User: How can a nanobody grip a site made of short strands and loops, where exposed backbone, polar side chains and a few nonpolar patches lie side by side? The target is a cell wall hydrolase autolysin from Cyanobacteriota, possibly a single domain of it.

Target sequence: MRRRGKQWGGFILTLMAVLMLASPAQAQRTRVIQAPAPYNACNLRSAGGIQYRVVGTFRNGVAVTLLGESGRGWYRVQVGEEIGWMARQCLGL

Starting nanobody: QVQLVESGGGLVQAGGSLRLSCTASGYPYTPDDLAWYRQAPGKERELVAAISIGGSTNYADSVKGRFTISRDNTKNTVSLQMDSLKPEDTAVYYCNALWILYSSDFGLVFWGQGTQVTVSS

The predicted pose of the binder on its target:
């Protein structure tokens, strides 16, 4: 039995990007996805590492909330309804 | 350069049908996900239907049983068959394509320009 669907399908969870004017404290916890050209989206993974399953892919400009855990260049984040790990290169960190 | 071209929109009576089509070009690989979104005046853009490269589908509750998404991977085309249309389905419909680069931090997401669907009562 294969369990690939929602976790692998890469269905685009489009958060309508509401550009919020954030306080300084919120800006420190909130990042914006910023893949370098020619790319325009970043992978969210089940754990911190390129070997782990992609659970979602989100376009540049989408807001990301840092959840506090990090290591080896990976950050635990929330993007919309999804929680996972994103590489520092995607977050400007 | 990646392009998504929608077609098939128009004016239809309630209870009628329309078929939308979208072709993705300008990237050498087949999109991992193809989707239709819609945006009605004064509302946020919402997911209507999505289909993965393997054929798994996801539908908004408001369209289940009435809309059918399909894709042709040899032509990089996604279609949306819309049956039993209601005035509430009136919106601009947007094609969306996602390429997941599994061995990379990054991906590619593109949108079409949109096609108008108007359902009159």

Model: It has to replace the water around those polar groups with hydrogen bonds of its own while covering nonpolar surface. The starting design does so mostly with CDR3, which lies along the target strand around Asn43. Numbering is sequential along each chain, not by an antibody scheme. All structures and outcomes here are model predictions, with no experiment behind them.

User: The first step mutates the binder's Leu98 to Tyr and Leu108 to Ile, both in CDR3. What happens?

Model: Leu98 rests against target Gly10 and Thr57, and Leu108 against target Tyr39. The modelled interaction gets weaker. The binder shifts, and Ile108 still meets Tyr39, but Tyr98 only grazes Thr57, so the rigid ring may fit less well.

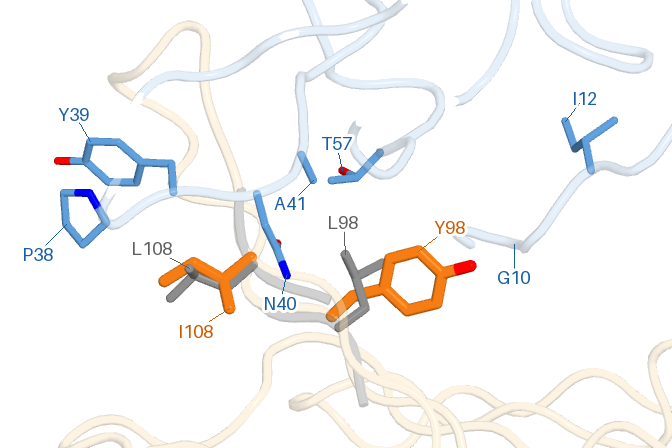
Leu98 to Tyr and Leu108 to Ile near target Tyr39 and Thr57, with old side chains gray, new ones orange and target residues blue. Dashes in these pictures mark polar contacts in a single prediction; the text counts only contacts that most of the models share.

User: What about Asp33 to Tyr, Ala50 to Thr and Leu98 to Phe?

Model: Asp33 in CDR1 and Ala50 in CDR2 both touch target Phe11, while Leu98 meets Gly10 and Thr57. The combination is computed to be unfavorable. Phe98 keeps Thr57, but neither Tyr33 nor Thr50 finds a steady partner, and losing the Phe11 patch may contribute.

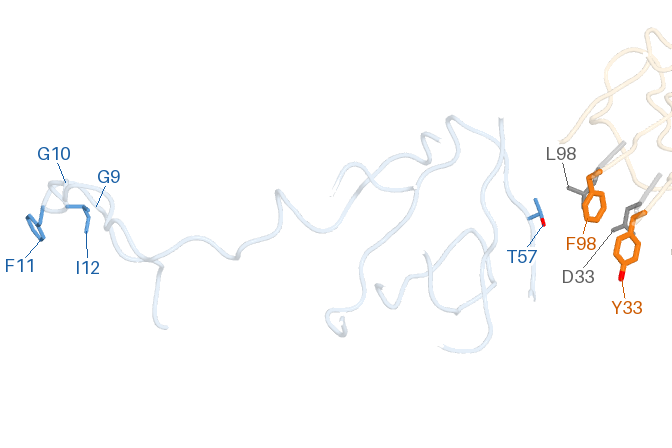
Asp33 to Tyr and Leu98 to Phe near target Gly10, Phe11 and Thr57.

User: And Leu98 to Phe with Ser103 to Gly?

Model: Besides Leu98, this changes a CDR3 serine that only brushes target Arg45 and Ile50. The modelled interaction weakens. The pose moves and binder Ile100 gains a backbone hydrogen bond to target Asn43, but Phe98 hardly reaches Thr57. Gly103 brushes the same residues as before, so poorer packing at 98 or a floppier loop could be responsible.

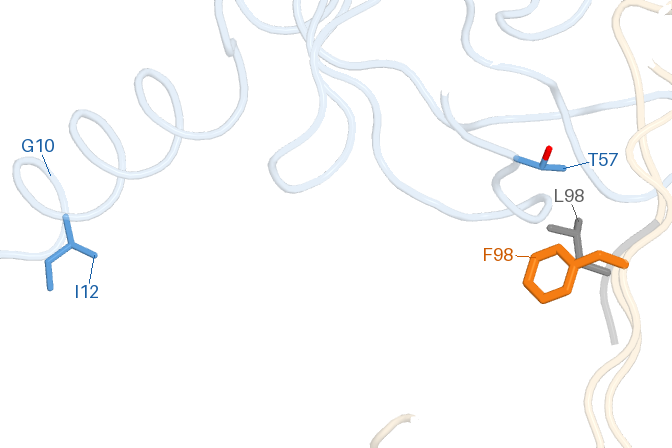
Leu98 to Phe near target Gly10, Ile12 and Thr57.

User: How do Ala50 to Pro, Tyr102 to Asn and Leu108 to Arg fare?

Model: Ala50 touches target Phe11 and Leu108 covers Tyr39. Tyr102, in CDR3, lies on target Val54 and hydrogen-bonds through its backbone to Arg45. The modelled interaction gets much weaker, and no reliable pose emerges. Proline may distort the binder's strand while the other mutations give up nonpolar packing, but their effects cannot be separated.

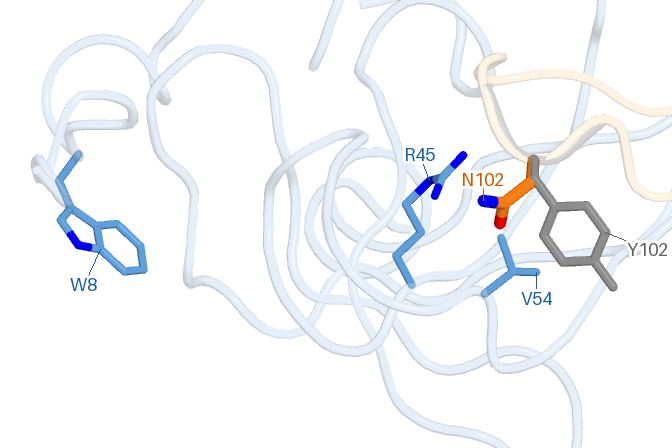
Tyr102 to Asn near target Trp8, Arg45 and Val54.

User: What follows from Leu101 to Ser and Ser104 to Val?

Model: Leu101 leans on target Tyr39, and both CDR3 residues make backbone hydrogen bonds to target Asn43, with Ser104 also reaching Arg45. This step is computed to be strongly unfavorable, leaving the binder's placement uncertain. Serine would cover less of Tyr39, and branched valine might strain the loop.

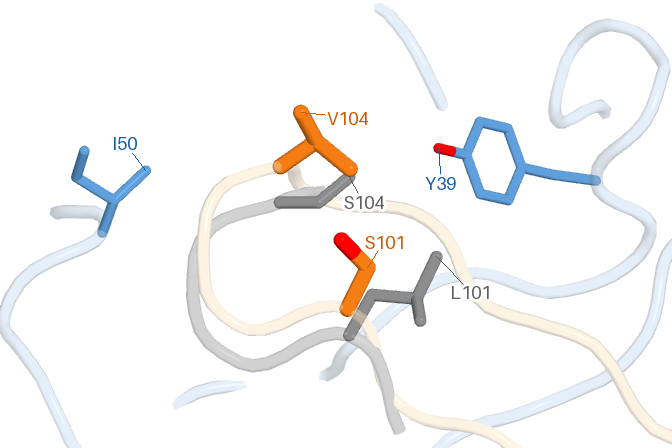
Leu101 to Ser and Ser104 to Val near target Tyr39 and Ile50.

User: Suppose Ser52 to Arg accompanies Leu98 to Phe.

Model: Ser52, in CDR2, hydrogen-bonds to target Arg4, and Leu98 sits on Gly10 and Thr57. A weaker modelled interaction results. In the shifted pose, Arg52 lies on target Trp8 instead, and binder Ile100 gains its backbone bond to Asn43. Phe98 again just skims Thr57, which adds to the suspicion that a ring suits this spot poorly.

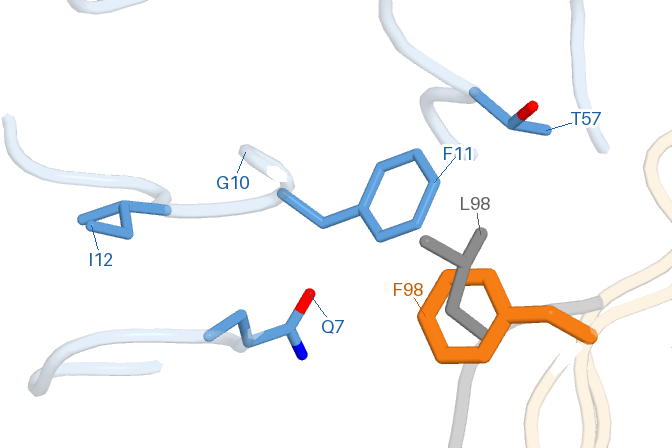
Leu98 to Phe near target Gly10, Phe11 and Thr57.

User: What do Tyr29 to Glu and Asp33 to Glu do in CDR1?

Model: Tyr29 has no steady partner, and Asp33 touches target Phe11. The modelled interaction is essentially unchanged, so the starting design remains the running best. The binder shifts and neither glutamate holds a contact, suggesting that the touch between 33 and Phe11 is dispensable.

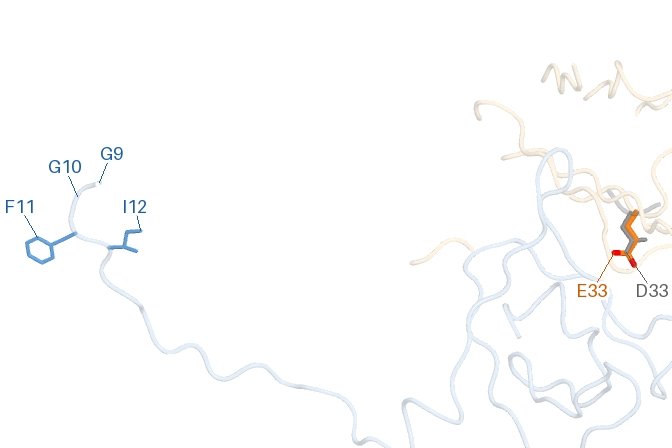
Asp33 to Glu near target Gly10, Phe11 and Ile12.

User: And Ala50 to Met, Ser103 to Arg and Ser104 to Gln?

Model: Ala50 meets target Phe11, Ser103 brushes Arg45 and Ile50, and Ser104 bonds through its backbone to Asn43 and Arg45. The step is computed to be about neutral and is not kept. As the pose shifts, Met50 loses Phe11 and Arg103 only grazes Ile50. Gln104 retains the backbone bonds and adds a hydrogen bond to target Tyr39, so gains and losses may cancel.

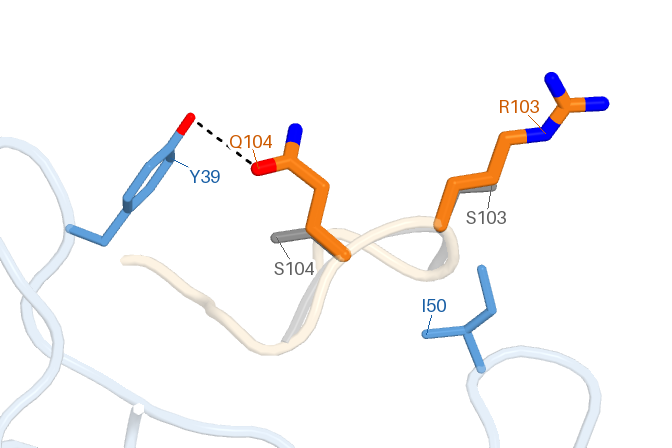
Ser103 to Arg and Ser104 to Gln near target Tyr39 and Ile50.

User: What about Tyr102 to Gly, Ser104 to Lys and Phe106 to Val?

Model: Tyr102 covers target Val54, and both it and Ser104 make backbone bonds to the target strand. Phe106, in CDR3, nestles among target Ala35, Pro36, Tyr39, Cys42, Gln89 and Cys90. The modelled interaction gets weaker. The pose shifts, the backbone bonds survive, and new contacts form, including Lys104 with target Tyr39 and binder Asp105 with Gln89. However, Gly102 loses Val54 and Val106 reaches only Ala35 and Tyr39, so an underfilled pocket is a likely cost.

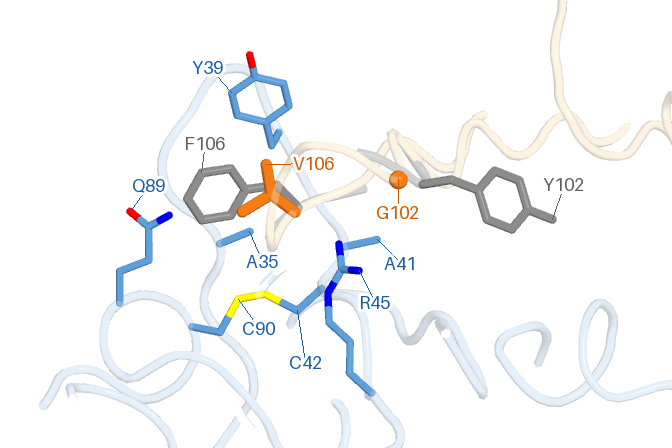
Tyr102 to Gly and Phe106 to Val near target Ala35, Tyr39, Arg45 and Cys90.

User: How does the loop respond to Ser104 to Gly and Gly107 to Thr?

Model: Ser104 bonds to target Asn43 and Arg45, and Gly107 pairs backbone to backbone with Asn40 and Ala41. The modelled interaction holds roughly level, and neither mutation is kept. Thr107 preserves the pairing, touches target Ala41 and Thr57, and hydrogen-bonds to Asn43. The rearranged pose adds contacts elsewhere but loses the backbone bonds from binder positions 101, 102 and 104, apparently an even trade.

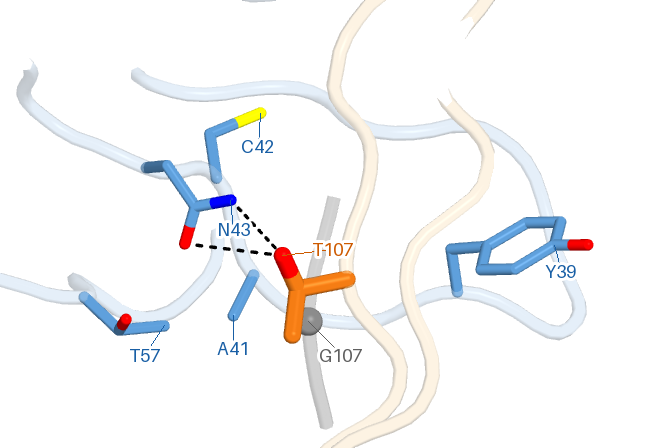
Gly107 to Thr near target Ala41, Asn43 and Thr57.

User: What comes of Tyr102 to Arg and Val109 to Phe?

Model: Tyr102 lies on target Val54 and bonds to Arg45. Val109, late in CDR3, touches target Arg59 and makes a backbone bond to Asn40. The modelled interaction gets stronger, and this becomes the running best. Arg102 keeps the backbone bond but leaves Val54, while Phe109 keeps the valine's partners. An aromatic face could sit well against the positive charge of Arg59, though neither mutation is tested alone.

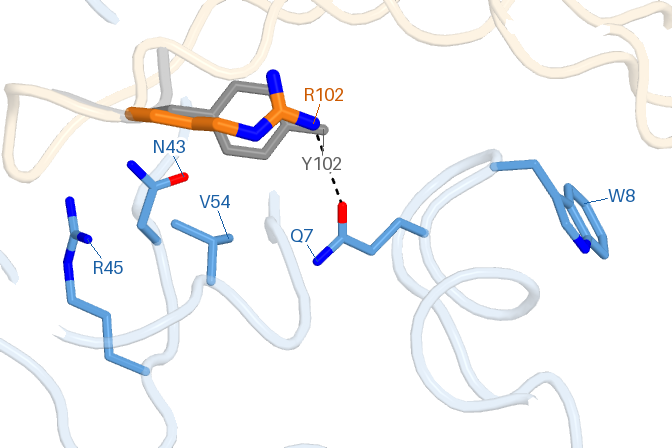
Tyr102 to Arg near target Asn43, Arg45 and Val54.

User: From there, what about Phe109 to Tyr and Phe110 to Tyr?

Model: Phe109 meets target Asn40 and Arg59, and its CDR3 neighbor Phe110 just brushes Asn40. Little changes in the modelled interaction, so both phenylalanines stay. Tyr109 has the same partners, and Tyr110 lightly touches target Pro38 and Asn40. The hydroxyls seem to find nothing to bond with.

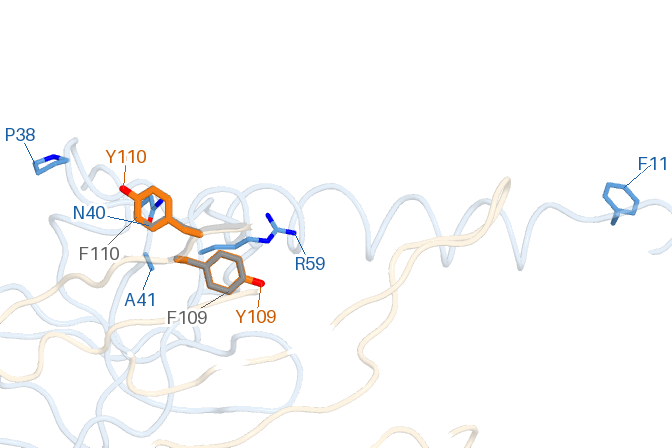
Phe109 to Tyr and Phe110 to Tyr near target Pro38, Asn40 and Arg59.

User: And Asp33 to Phe with Leu98 to Asn?

Model: In the running best, Asp33 has no steady contact and Leu98 rests on target Thr57. The pair is computed to be unfavorable. Phe33 reaches target Trp8, but Asn98 scarcely meets Thr57, and binder Phe106 loses a backbone bond it makes to Asn43 in the running best. A polar amide probably replaces leucine's packing poorly.

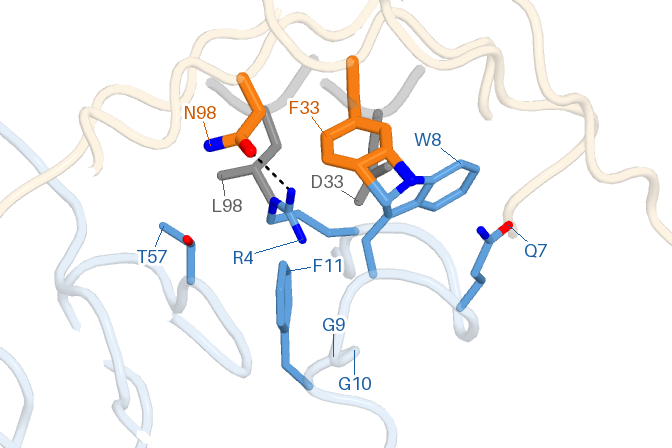
Asp33 to Phe and Leu98 to Asn near target Trp8, Phe11 and Thr57.

User: What happens with Asp105 to Trp, Phe106 to Asn and Gly107 to Leu?

Model: Asp105 pairs with the backbone of target Asn43 and touches Ala87, Phe106 fills the pocket beside Tyr39, and Gly107 pairs with Asn40 and Ala41. The modelled interaction becomes far weaker, with no dependable pose. Removing the pocket's ring while adding bulk on either side plausibly disrupts the loop's fit.

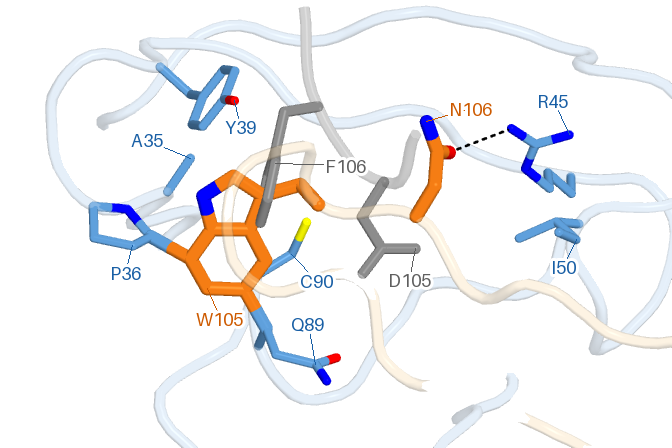
Asp105 to Trp and Phe106 to Asn near target Tyr39, Ile50, Gln89 and Cys90.

User: How about Ser104 to Asp and Asp105 to Tyr?

Model: Both residues bond to target Asn43 through their backbones, with Ser104 also reaching Arg45 and Asp105 touching Ala87. The step is computed to make little difference and is dropped. The backbone bonds persist, and Tyr105 spreads over target Ile50, Trp74, Ala87 and Gln89. The contacts do not explain why that extra packing brings no gain.

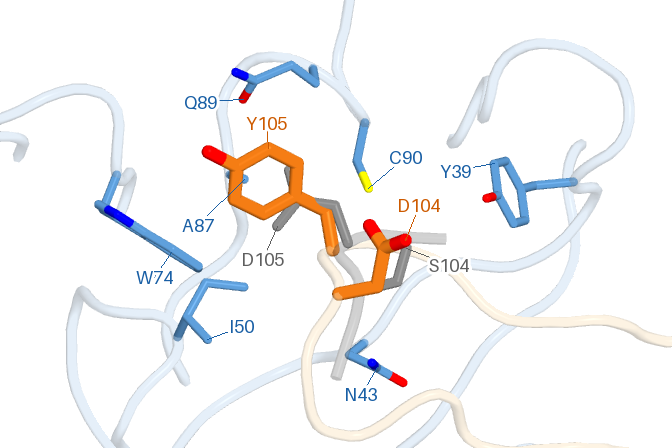
Ser104 to Asp and Asp105 to Tyr near target Asn43, Ile50, Trp74 and Gln89.

User: And Asp105 to His with Phe106 to Tyr?

Model: Asp105 meets target Asn43 and Ala87, and Phe106 occupies the pocket running from Ala35 to Cys90. These mutations are computed to be favorable, and both enter the running best. His105 keeps the backbone pairing and adds target Ile50, Trp74 and Gln89, while Tyr106 retains all the phenylalanine's contacts. Tyr105 covered the same patch without benefit, so that packing alone is an unconvincing explanation.

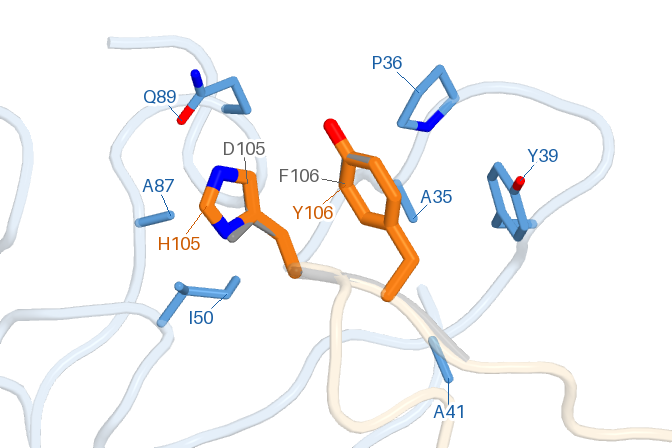
Asp105 to His and Phe106 to Tyr near target Pro36, Tyr39, Ile50 and Gln89.

User: What do Ala97 to His, Ser103 to Leu and Leu108 to Val do?

Model: Ala97, at the base of CDR3, has no steady partner. Ser103 brushes target Arg45 and Ile50, and Leu108 lies on Tyr39. The modelled interaction weakens. The new residues have the same partners as the old, while binder Phe109 gains target Ala41 and Tyr106 loses Gln89. The loop may be seated slightly differently, but the cause is unclear.

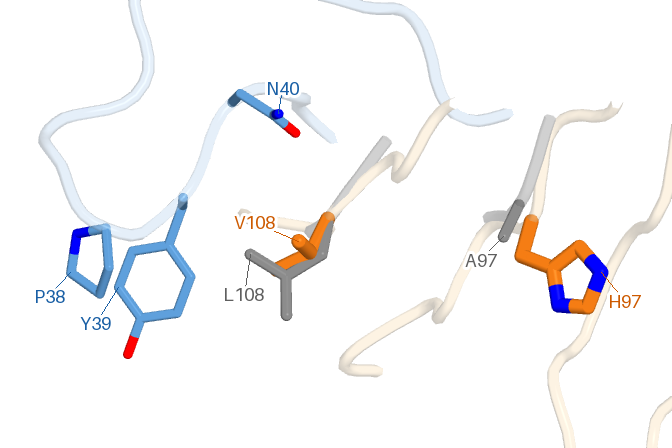
Ala97 to His and Leu108 to Val near target Pro38, Tyr39 and Asn40.

User: What about Tyr29 to Arg, Leu34 to Met and His105 to Pro?

Model: Neither CDR1 residue steadily touches the target. His105 pairs with target Asn43 and lies across Ile50, Trp74, Ala87 and Gln89. The modelled interaction gets much stronger, making this the running best. Arg29 and Met34 make no steady contact, and Pro105 keeps only the backbone pairing. Binder Gly107 loses its bond to target Asn40, but Phe109 now pairs with the Tyr39 backbone and rests on Asn40, and Phe110 settles on Pro38. Proline may preshape the loop, although indirect CDR1 effects cannot be excluded.

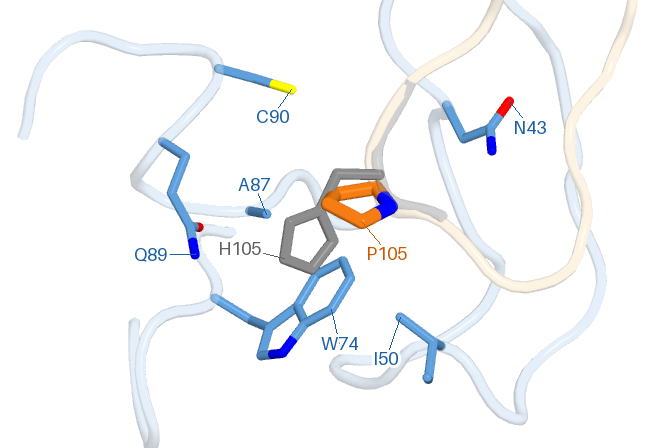
His105 to Pro near target Asn43, Ile50, Trp74 and Ala87.

User: And Tyr106 to Leu, Gly107 to Gln and Phe109 to Ser?

Model: Tyr106 fills the pocket, Gly107 pairs with target Ala41, and Phe109 meets Tyr39, Asn40 and Arg59. The step is computed to be highly unfavorable, and the binder has no well-defined position. Losing both rings probably removes important packing, and glutamine may crowd the strand.

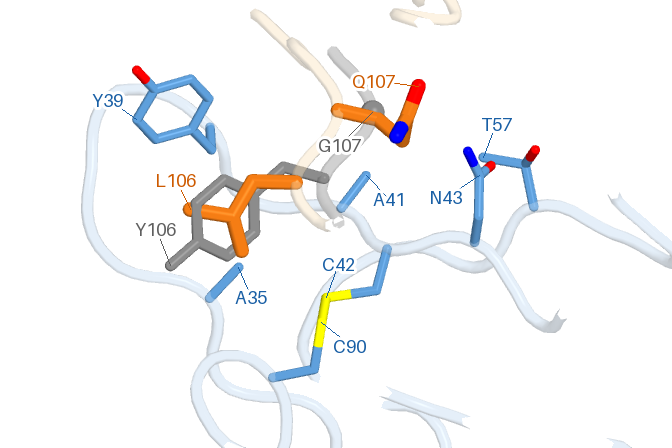
Tyr106 to Leu and Gly107 to Gln near target Tyr39, Ala41, Cys42 and Asn43.

User: Which design comes out best overall?

Model: The one carrying Tyr29 to Arg, Leu34 to Met, Tyr102 to Arg, Asp105 to Pro, Phe106 to Tyr and Val109 to Phe. Its modelled interaction is far stronger than the starting design's, and its interface is confidently predicted.

Final sequence: QVQLVESGGGLVQAGGSLRLSCTASGYPRTPDDMAWYRQAPGKERELVAAISIGGSTNYADSVKGRFTISRDNTKNTVSLQMDSLKPEDTAVYYCNALWILRSSPYGLFFWGQGTQVTVSS

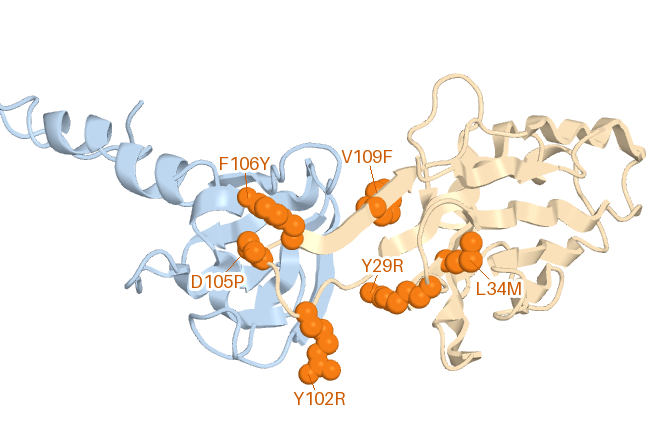
The final complex, with the target pale blue, the binder pale orange and side chains that differ from the start as orange spheres.

User: So what does this target want from a binder?

Model: The predictions favor a CDR3 whose backbone, at 101, 102, 104 to 107 and 109, hydrogen-bonds along the target from Tyr39 to Arg45. They favor an aromatic ring at binder position 106, in the pocket of target Ala35, Pro36, Tyr39, Cys42, Gln89 and Cys90, and another at 109 against target Arg59. Binder leucines cover target Thr57 from 98 and Tyr39 from 101 and 108. Binder Ile100, Phe110 and Trp111 add packing on target Val54, Pro38 and Arg59, respectively.

Arg102 and Pro105 belong to the favored loop but engage the target through their backbones, and 104 accepts several polar side chains. The predictions argue against rings or asparagine at 98, nonaromatic residues at 106, serine at 101 or 109, replacing Leu108, and side chains larger than threonine at 107. Every step changes several residues together, so these preferences are inferences from combinations.